The starting design was an 88-residue minibinder directed at a DUF1330 domain-containing protein from Gammaproteobacteria.

Target sequence: MKGLTQMTLGLCCAALGMSQVFAAEPTEIDMTCDREKPVIMLVAGRTLDAERMRDYAIALGSSDLYPNAQGYYLNIPRPVRILEGEPDADDVALMVRFPSECSAVNFWYDDFYQTEIKPMRLNPSAGDYVVTLYNEADLPPYMADKVGDNAYASE

Starting design: MEDDSGVVLNREEFEYLVDLVEDYGENPEVLNRIPVTPQLVRYARKFLAVMVNQALIFMAVTGFTEEEVEEQKRNAEVVVKELERKGQ

Predicted complex (target, then binder):
């Protein structure tokens, strides 16, 4: 009976927990990420090899990675004007909007990005970047109906 | 029906397509002189997708202004359609 008790206990665990474990479970990252609030991915740092980063940008931009994640750039990474301070010519600040944290994480950890695209800028590193996700802020009331299609046309 | 998933452009392919679309804008007959392969059609579709969907990347890589990208995009739409027709 001891062997049957152990098999019965193991079967009960397998029927409830193990079948969920063997199902196509989302990745651990997907289960912990927010799905509701838009995020901004900030890429901040320095370009070390402009030609390799250009090759990387061409490959990334022609891939399906951003469309599949519904991500889009918010800015060109070159400043149009310096208001204060002395940025280096190689400094980069690039922002990408995603509809959720999960969308951004799926973009970043996509197998094609990690195995085919990201390595184009590594070994040796073509840039020193910090890549972070921030929640998009709500619009203040005075900006209601003034962002998006109308924000730049009012000029 | 070929699967275009995972197709990306390298620098040489991208620059060829920039030049081809500019040449078309100057002389539309240039398309009559090029061999059309399924590979060229796939690359041209990806090139147009960069301009339509990733215009900021296209501007950063080429140095084109937004107005220049819009002009290039109009010409590229015609070029892609013609390459698709010839590649049938």
């Amino acid at each position: 009976m001891k062997g049957l008790t152990q098999m019965t206990l193991g079967l009960c665990c397998a029927a409830l927990g193990m079948s969920q474990v063997f199902a196509a479970e989302p990745t651990e990252i997907d289960m912990t990420c927010d799905r509701e609030k838009p995020v901004i991915m900030l890429v901040a740092g320095r370009t070390l090899d402009a030609e390799r980063m250009r090759d990387y940008a061409i490959a990334l931009g022609s891939s399906d990675l951003y469309p599949n994640a519904q991500g889009y750039y918010l800015n060109i990474p070159r400043p149009v004007r310096i208001l204060e301070g002395e940025p280096d010519a190689d400094d980069v600040a690039l922002m990408v909007r995603f509809p959720s944290e999960c969308s951004a994480v799926n973009f970043w950890y996509d197998d094609f990005y990690q195995t085919e695209i990201k390595p184009m800028r590594l070994n040796p590193s073509a840039g020193d970047y910090v890549v972070t996700l921030y929640n998009e802020a709500d619009l203040p009331p005075y900006m209601a109906d003034k962002v998006g299609d109308n924000a730049y046309a009012s000029e | 029906m070929e699967d275009d998933s995972g197709v990306v452009l390298n620098r040489e392919e991208f620059e060829y397509l920039v030049d081809l679309v500019e040449d078309y804008g100057e002389n539309p007959e240039v398309l009559n002189r090029i061999p059309v392969t399924p590979q060229l059609v796939r690359y041209a579709r990806k090139f147009l997708a960069v301009m339509v969907n990733q215009a900021l990347i296209f501007m950063a890589v080429t140095g084109f202004t937004e107005e220049e990208v819009e002009e290039q995009k109009r010409n590229a739409e015609v070029v892609v359609k013609e390459l698709e027709r010839k590649g049938q």

The binder lay along the target helix running from E51 to S62. From its N-terminal loop, V8 touched target A59, S63 and F112, and L9 made a backbone hydrogen bond to target S62. In its first helix, R11 formed salt bridges with target E51 and D55, and F14 rested on target I58. The third helix brought K46 and V50 to target S62. Binder Q54, L56 and I57 covered a patch around target G61, Y66 and Y73, while binder V61 met target R54 and I58.

All structures were computed rather than measured, as was every verdict on whether binding rose, fell or held. Each design was built from, and compared with, the best one so far, called the template. Mutations always refer to the binder.

## Design 1: K46→E

With K46→E, the modelled interaction got much weaker. The lysine had formed a salt bridge with target D64 and a hydrogen bond to the backbone of target S62. Glutamate held no steady contact and the binder shifted, probably because an acid can replace neither bond and is repelled by aspartate.

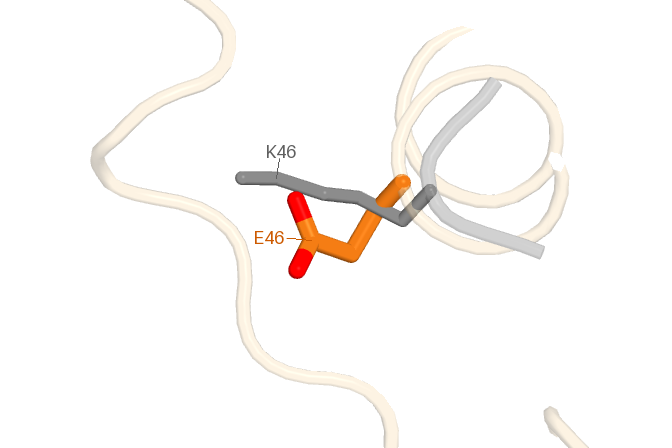
K46→E with the old binder laid onto the new pose, the old side chain gray and the new orange; target residues, blue in these close-ups, are too distant to be drawn here. These views use one predicted model apiece and draw its polar contacts as dashes; the text follows the consensus of the predictions, so the two can differ.

## Design 2: V8→N, M59→L, A60→Y, V61→D

The combination of V8→N, M59→L, A60→Y and V61→D underperformed badly in silico. Asparagine lost the valine's contacts with target S63 and F112. In the fourth helix, D61 gained a salt bridge to target R54 but left target I58, L59 made a backbone hydrogen bond to target R78, and Y60 only grazed the surface. The pose shifted, and the new polar bonds may not have repaid the lost hydrophobic contact.

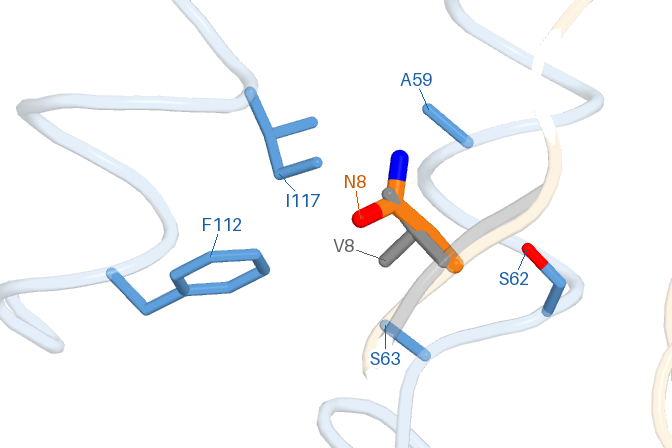
V8→N beside target A59, S62, S63 and F112.

## Design 3: V7→F, F14→L, Q54→V, L56→H

Together, V7→F, F14→L, Q54→V and L56→H left predicted binding about the same. Binder L14 still covered target I58, H56 kept the leucine's partners, and V54 added target Y73 to the glutamine's. F7 stayed at the fringe. These positions appeared to accept some variety, but the template was retained.

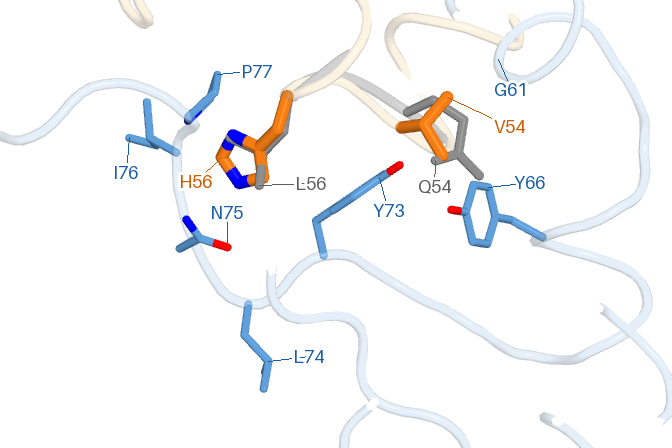
L56→H and Q54→V near target G61, Y66, Y73, N75 and I76.

## Design 4: K46→R

K46→R was predicted to weaken binding sharply. Arginine preserved the salt bridge to target D64 but gave up both the hydrogen bond and the close contact with target S62. Positive charge alone was evidently insufficient, and the broad guanidinium group may fit here less well than lysine's compact amine.

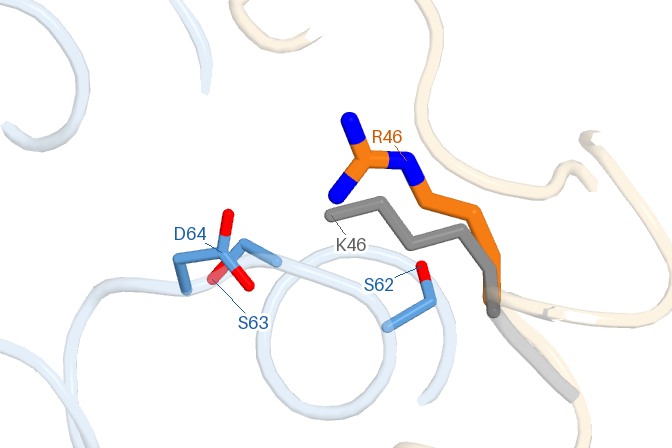
K46→R next to target S62, S63 and D64.

## Design 5: V7→I, E15→D, L56→V, A60→P

A design carrying V7→I, E15→D, L56→V and A60→P underperformed the template in silico. D15 gained a salt bridge with target R54, and V56 and P60 reached target P77, while I7 remained peripheral. However, binder I57 lost target G61 and binder V61 lost target I58. Contacts gained at the edges may have been worth less than those lost along the target helix.

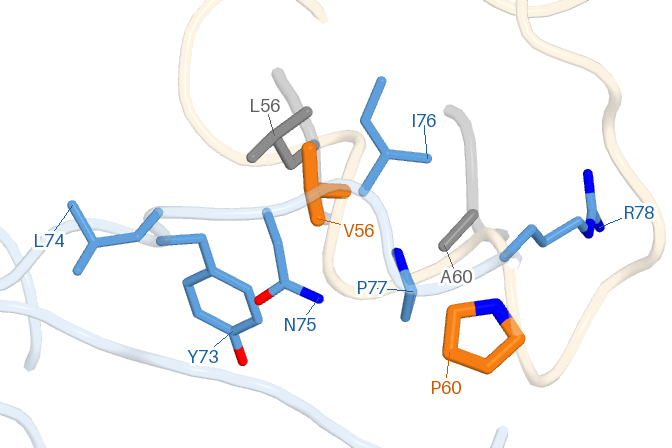
L56→V and A60→P along the target loop from Y73 to R78.

## Design 6: K46→L

The modelled interaction became far weaker after K46→L. Leucine can form neither a salt bridge nor a side-chain hydrogen bond. It found no stable partner, and the binder adopted a different pose, suggesting that the lysine helped set its position.

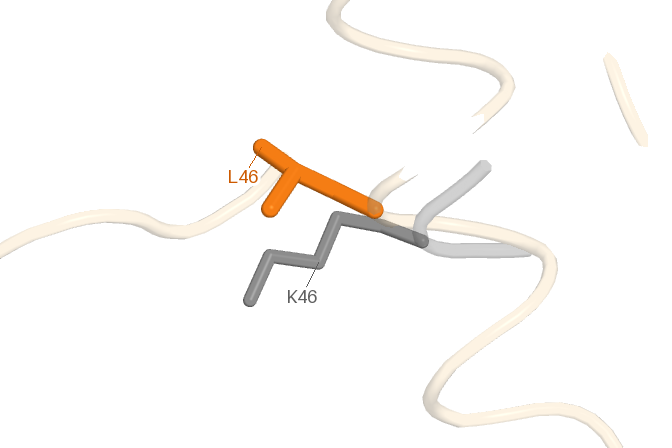
K46→L with the old binder laid onto the new pose, where no target residue is near enough to be drawn.

## Design 7: L56→D

L56→D was predicted to weaken binding. Aspartate still touched target Y73 and I76 but lost target N75. As the pose shifted, binder Q54 left target Y66 and binder I57 left target A57, though some new hydrogen bonds formed. Placing a charge against aromatic and aliphatic side chains probably cost hydration without enough return.

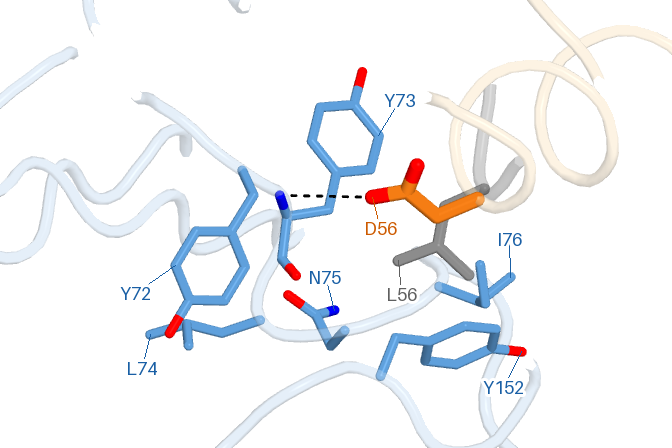
L56→D beside target Y73, L74, N75 and I76.

## Design 8: V7→I, L56→P, I57→F, V69→F

With V7→I, L56→P, I57→F and V69→F, the design performed much like the template in silico. P56 held on to target Y73 and I76, and the ring of F57 reached target I58 while leaving target Y66. I7 and F69 added nothing at the interface. One nonpolar arrangement seemed to stand in for another, and none of these mutations was kept.

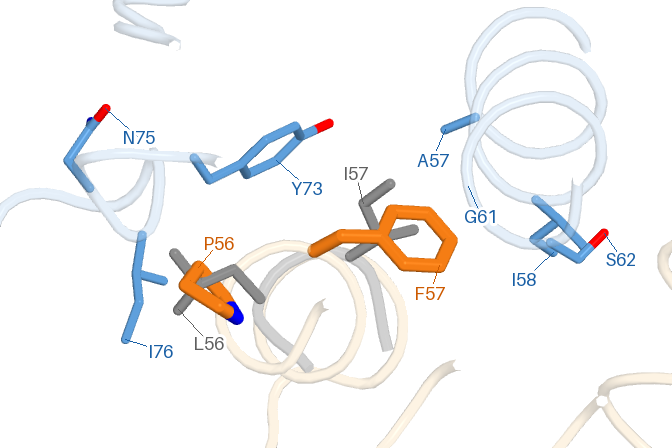
I57→F and L56→P near target A57, I58, G61, Y73 and I76.

## Design 9: G6→D, R11→Y, K46→R, A60→G

Combining G6→D, R11→Y, K46→R and A60→G made the modelled interaction much weaker. No reliable pose emerged, so new contacts could not be read. Tyrosine could not have replaced the salt bridges from binder R11 to target E51 and D55, but K46→R had been costly by itself and might account for the result.

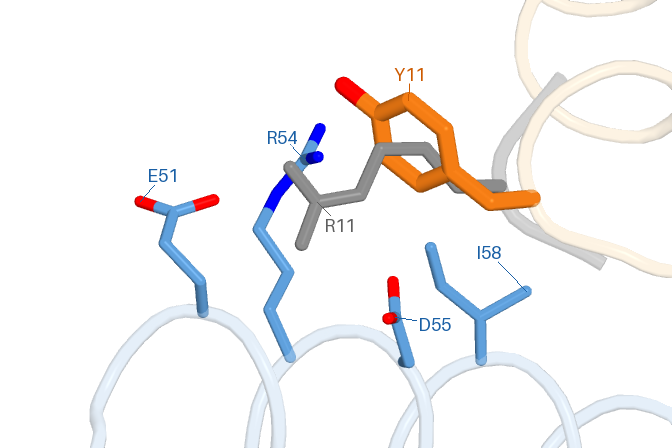
R11→Y laid onto the template's pose, with target E51, R54, D55 and I58.

## Design 10: V8→W

V8→W fell far short of the template in silico. Valine had nestled among target A59, S63 and F112, whereas the tryptophan variant could not be placed with confidence. The large indole plausibly did not fit that space.

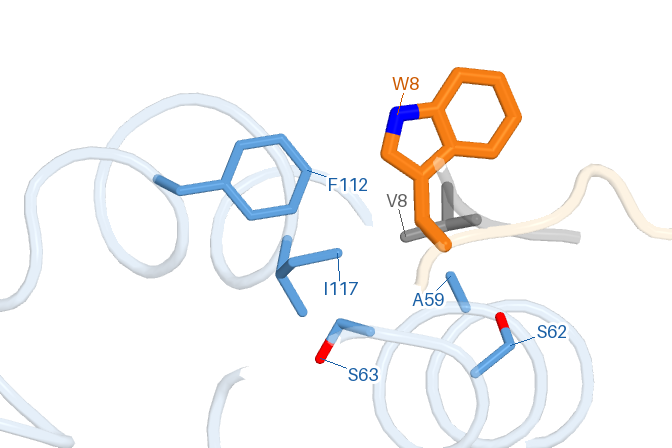
V8→W laid onto the template's pose, with target A59, S62, S63 and F112.

## Design 11: V50→F

V50→F was predicted to strengthen binding. Valine had reached only target S62, but phenylalanine extended across target I58, G61 and S62. Glycine has no side chain, so it leaves a shallow stretch of helix that a flat ring can cover, which probably explains the gain. Binder V61 also picked up target A57, while binder R11 let go of target I58. This design became the template.

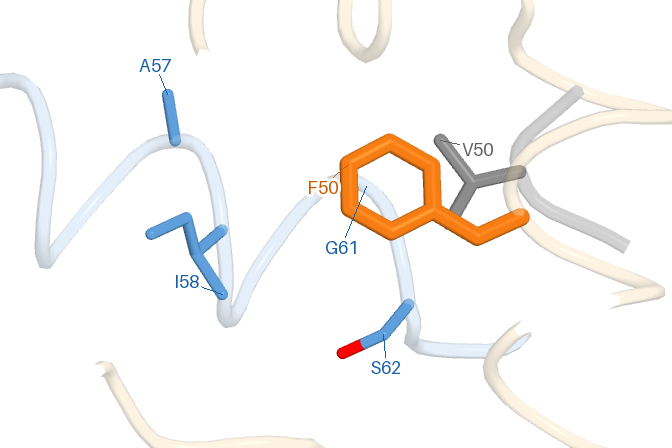
V50→F against target A57, I58, G61 and S62.

## Design 12: L9→G, F14→A, E15→K, K46→N

Predicted binding dropped steeply with L9→G, F14→A, E15→K and K46→N. G9 lost the backbone hydrogen bond to target S62, A14 only brushed target I58, and N46 had no lasting contact. In the new template E15 had paired with target R54. Lysine put a like charge there, although it did pair with target D55. The pose shifted, and no single loss could be blamed.

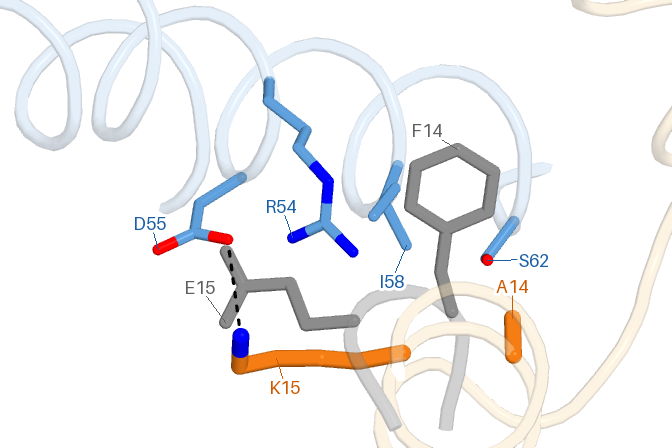
E15→K and F14→A with target R54, D55, I58 and S62, the old binder laid onto the new pose.

## Design 13: F50→L

F50→L greatly weakened the modelled interaction. Leucine touched only target S62, much as the original valine had, and the binder took a different pose. Hydrophobicity alone seemed inadequate without the ring's reach to target I58 and G61.

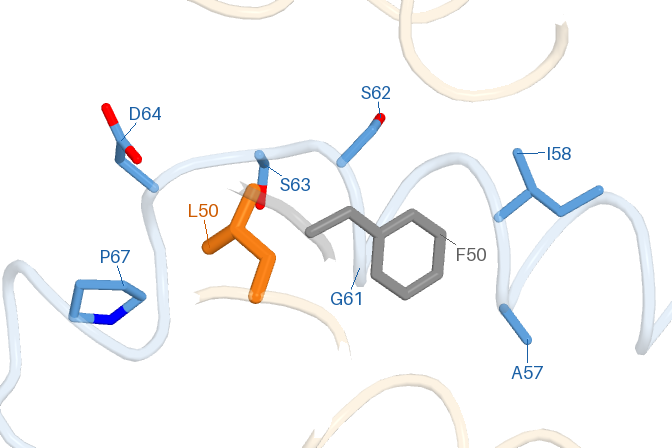
F50→L near target I58, G61, S62 and D64.

## Design 14: K46→E, F50→I, L56→P, I57→F

The set K46→E, F50→I, L56→P and I57→F underperformed by a wide margin in silico. E46 put a negative charge near target D64, I50 fell short of target I58, P56 lost target I76, and F57 lost target Y66. The last two mutations had been tolerated in design 8, so the changes at positions 46 and 50 were the likelier causes.

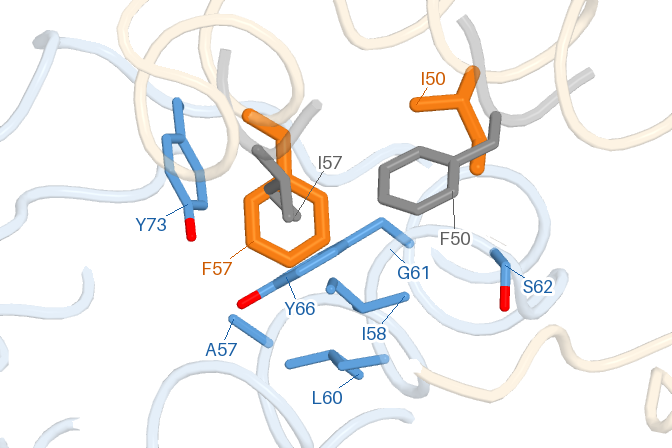
I57→F and F50→I with target A57, I58, G61, S62, Y66 and Y73.

## Design 15: L9→R

L9→R was predicted to weaken binding severely. Leucine had lain against target S62 with its backbone hydrogen-bonded to it. Arginine met target F112 instead, the pose shifted, and binder V8 lost target S63 and F112. A side chain can apparently matter even when the hydrogen bond comes from the backbone, perhaps by holding the loop in place.

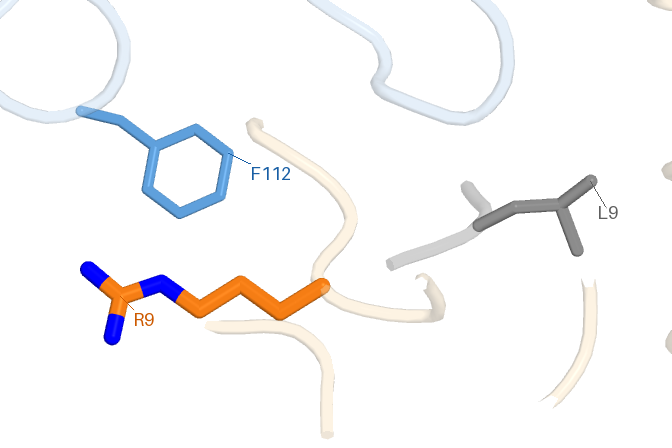
L9→R beside target F112, with the old binder laid onto the new pose.

## Design 16: I57→M

After I57→M, the modelled interaction was essentially unchanged. The flexible methionine kept target Y73 and reached target L60, but gave up target A57, G61 and Y66. The exchange of nonpolar contacts seemed roughly even, and the template kept its isoleucine.

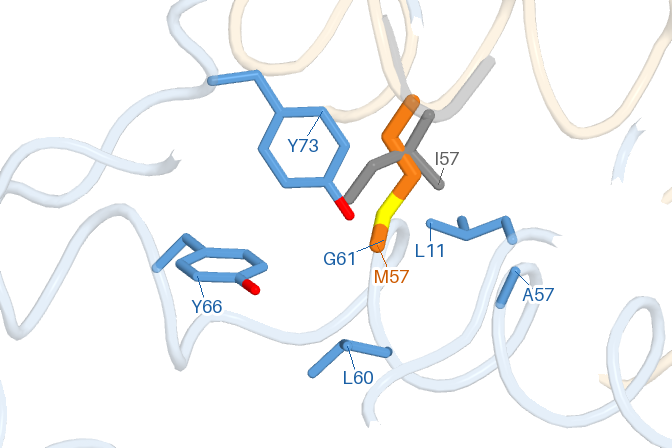
I57→M near target A57, L60, G61, Y66 and Y73, with the old binder laid onto the new pose.

## Design 17: L9→F, F14→L, E15→D, F50→H

L9→F, F14→L, E15→D and F50→H together underperformed heavily in silico. The complex had no dependable pose, so contacts could not explain the loss. Positions 9 and 50 had each been sensitive to single mutations, and histidine is smaller and more polar than phenylalanine, but those remained only suspects.

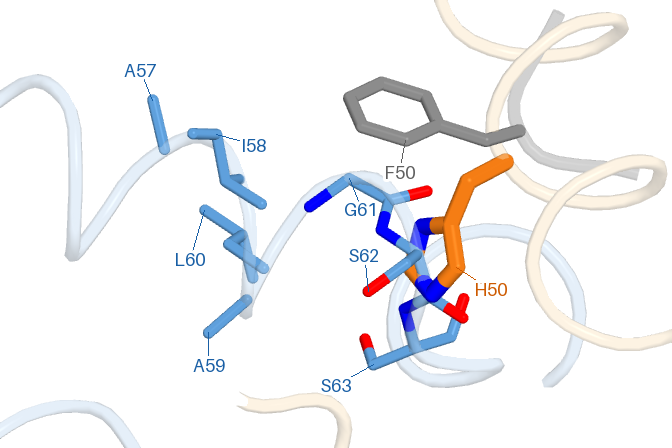
F50→H laid onto the template's pose, along target residues A57 to S63.

## Design 18: G6→K, Y43→K, Q54→M, I57→M

With G6→K, Y43→K, Q54→M and I57→M, the modelled interaction got stronger. K6 reached target F112, where glycine had made no steady contact. M54 lay against target Y66 and Y73 in place of G61 and Y66, and M57 spanned target A57, L60, G61 and Y73, while K43 stayed off the interface. Methionine's pliable, sulfur-containing chain suits aromatic neighbours, which may have helped. Since I57→M alone had been neutral and the others were never isolated, the credit belonged to the set, and all four were kept.

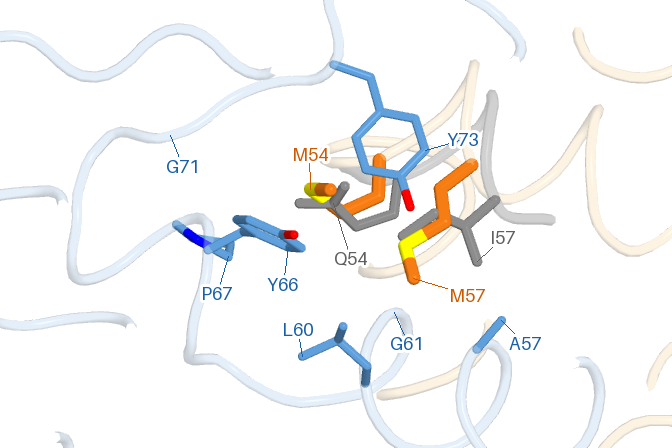
I57→M and Q54→M among target A57, L60, G61, Y66 and Y73.

## What the predictions favor

Design 18 was the best overall. It carried G6→K, Y43→K, V50→F, Q54→M and I57→M, had a confidently modelled interface, and far outperformed the starting design in silico.

Final design: MEDDSKVVLNREEFEYLVDLVEDYGENPEVLNRIPVTPQLVRKARKFLAFMVNMALMFMAVTGFTEEEVEEQKRNAEVVVKELERKGQ

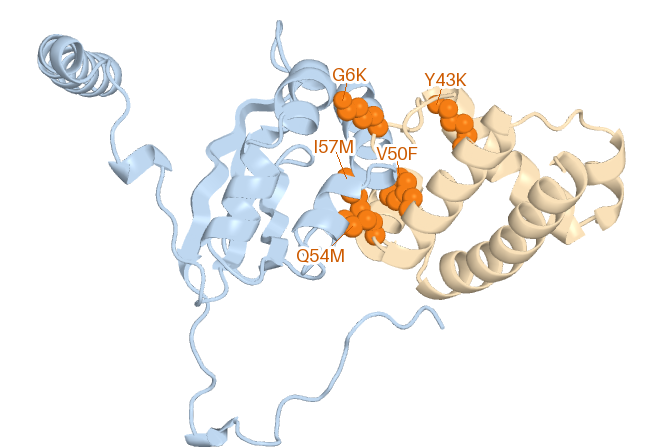
The final complex, with the target pale blue, the binder pale orange and the side chains that differ from the start as orange spheres.

The predictions favor a binder that covers the target helix around I58, G61 and S62, with phenylalanine at position 50 and nonpolar support from binder F14 and V61. At position 46 they favor lysine, paired with target D64. Arginine was no substitute, although the final lysine also held only the salt bridge, so the reason for that preference is uncertain. In the binder's N-terminal loop they favor a compact valine at 8 and leucine at 9, with its backbone bonded to target S62. Binder R11 and E15 complement the charges of target E51, D55 and R54, though neither was tested alone.

The target patch around Y66, Y73 and I76 appears more forgiving, accepting various uncharged side chains at binder positions 54, 56 and 57, with methionine, leucine and methionine in the best design. The predictions argue against replacing K46, shrinking F50, crowding position 8, or putting arginine at 9 or aspartate at 56.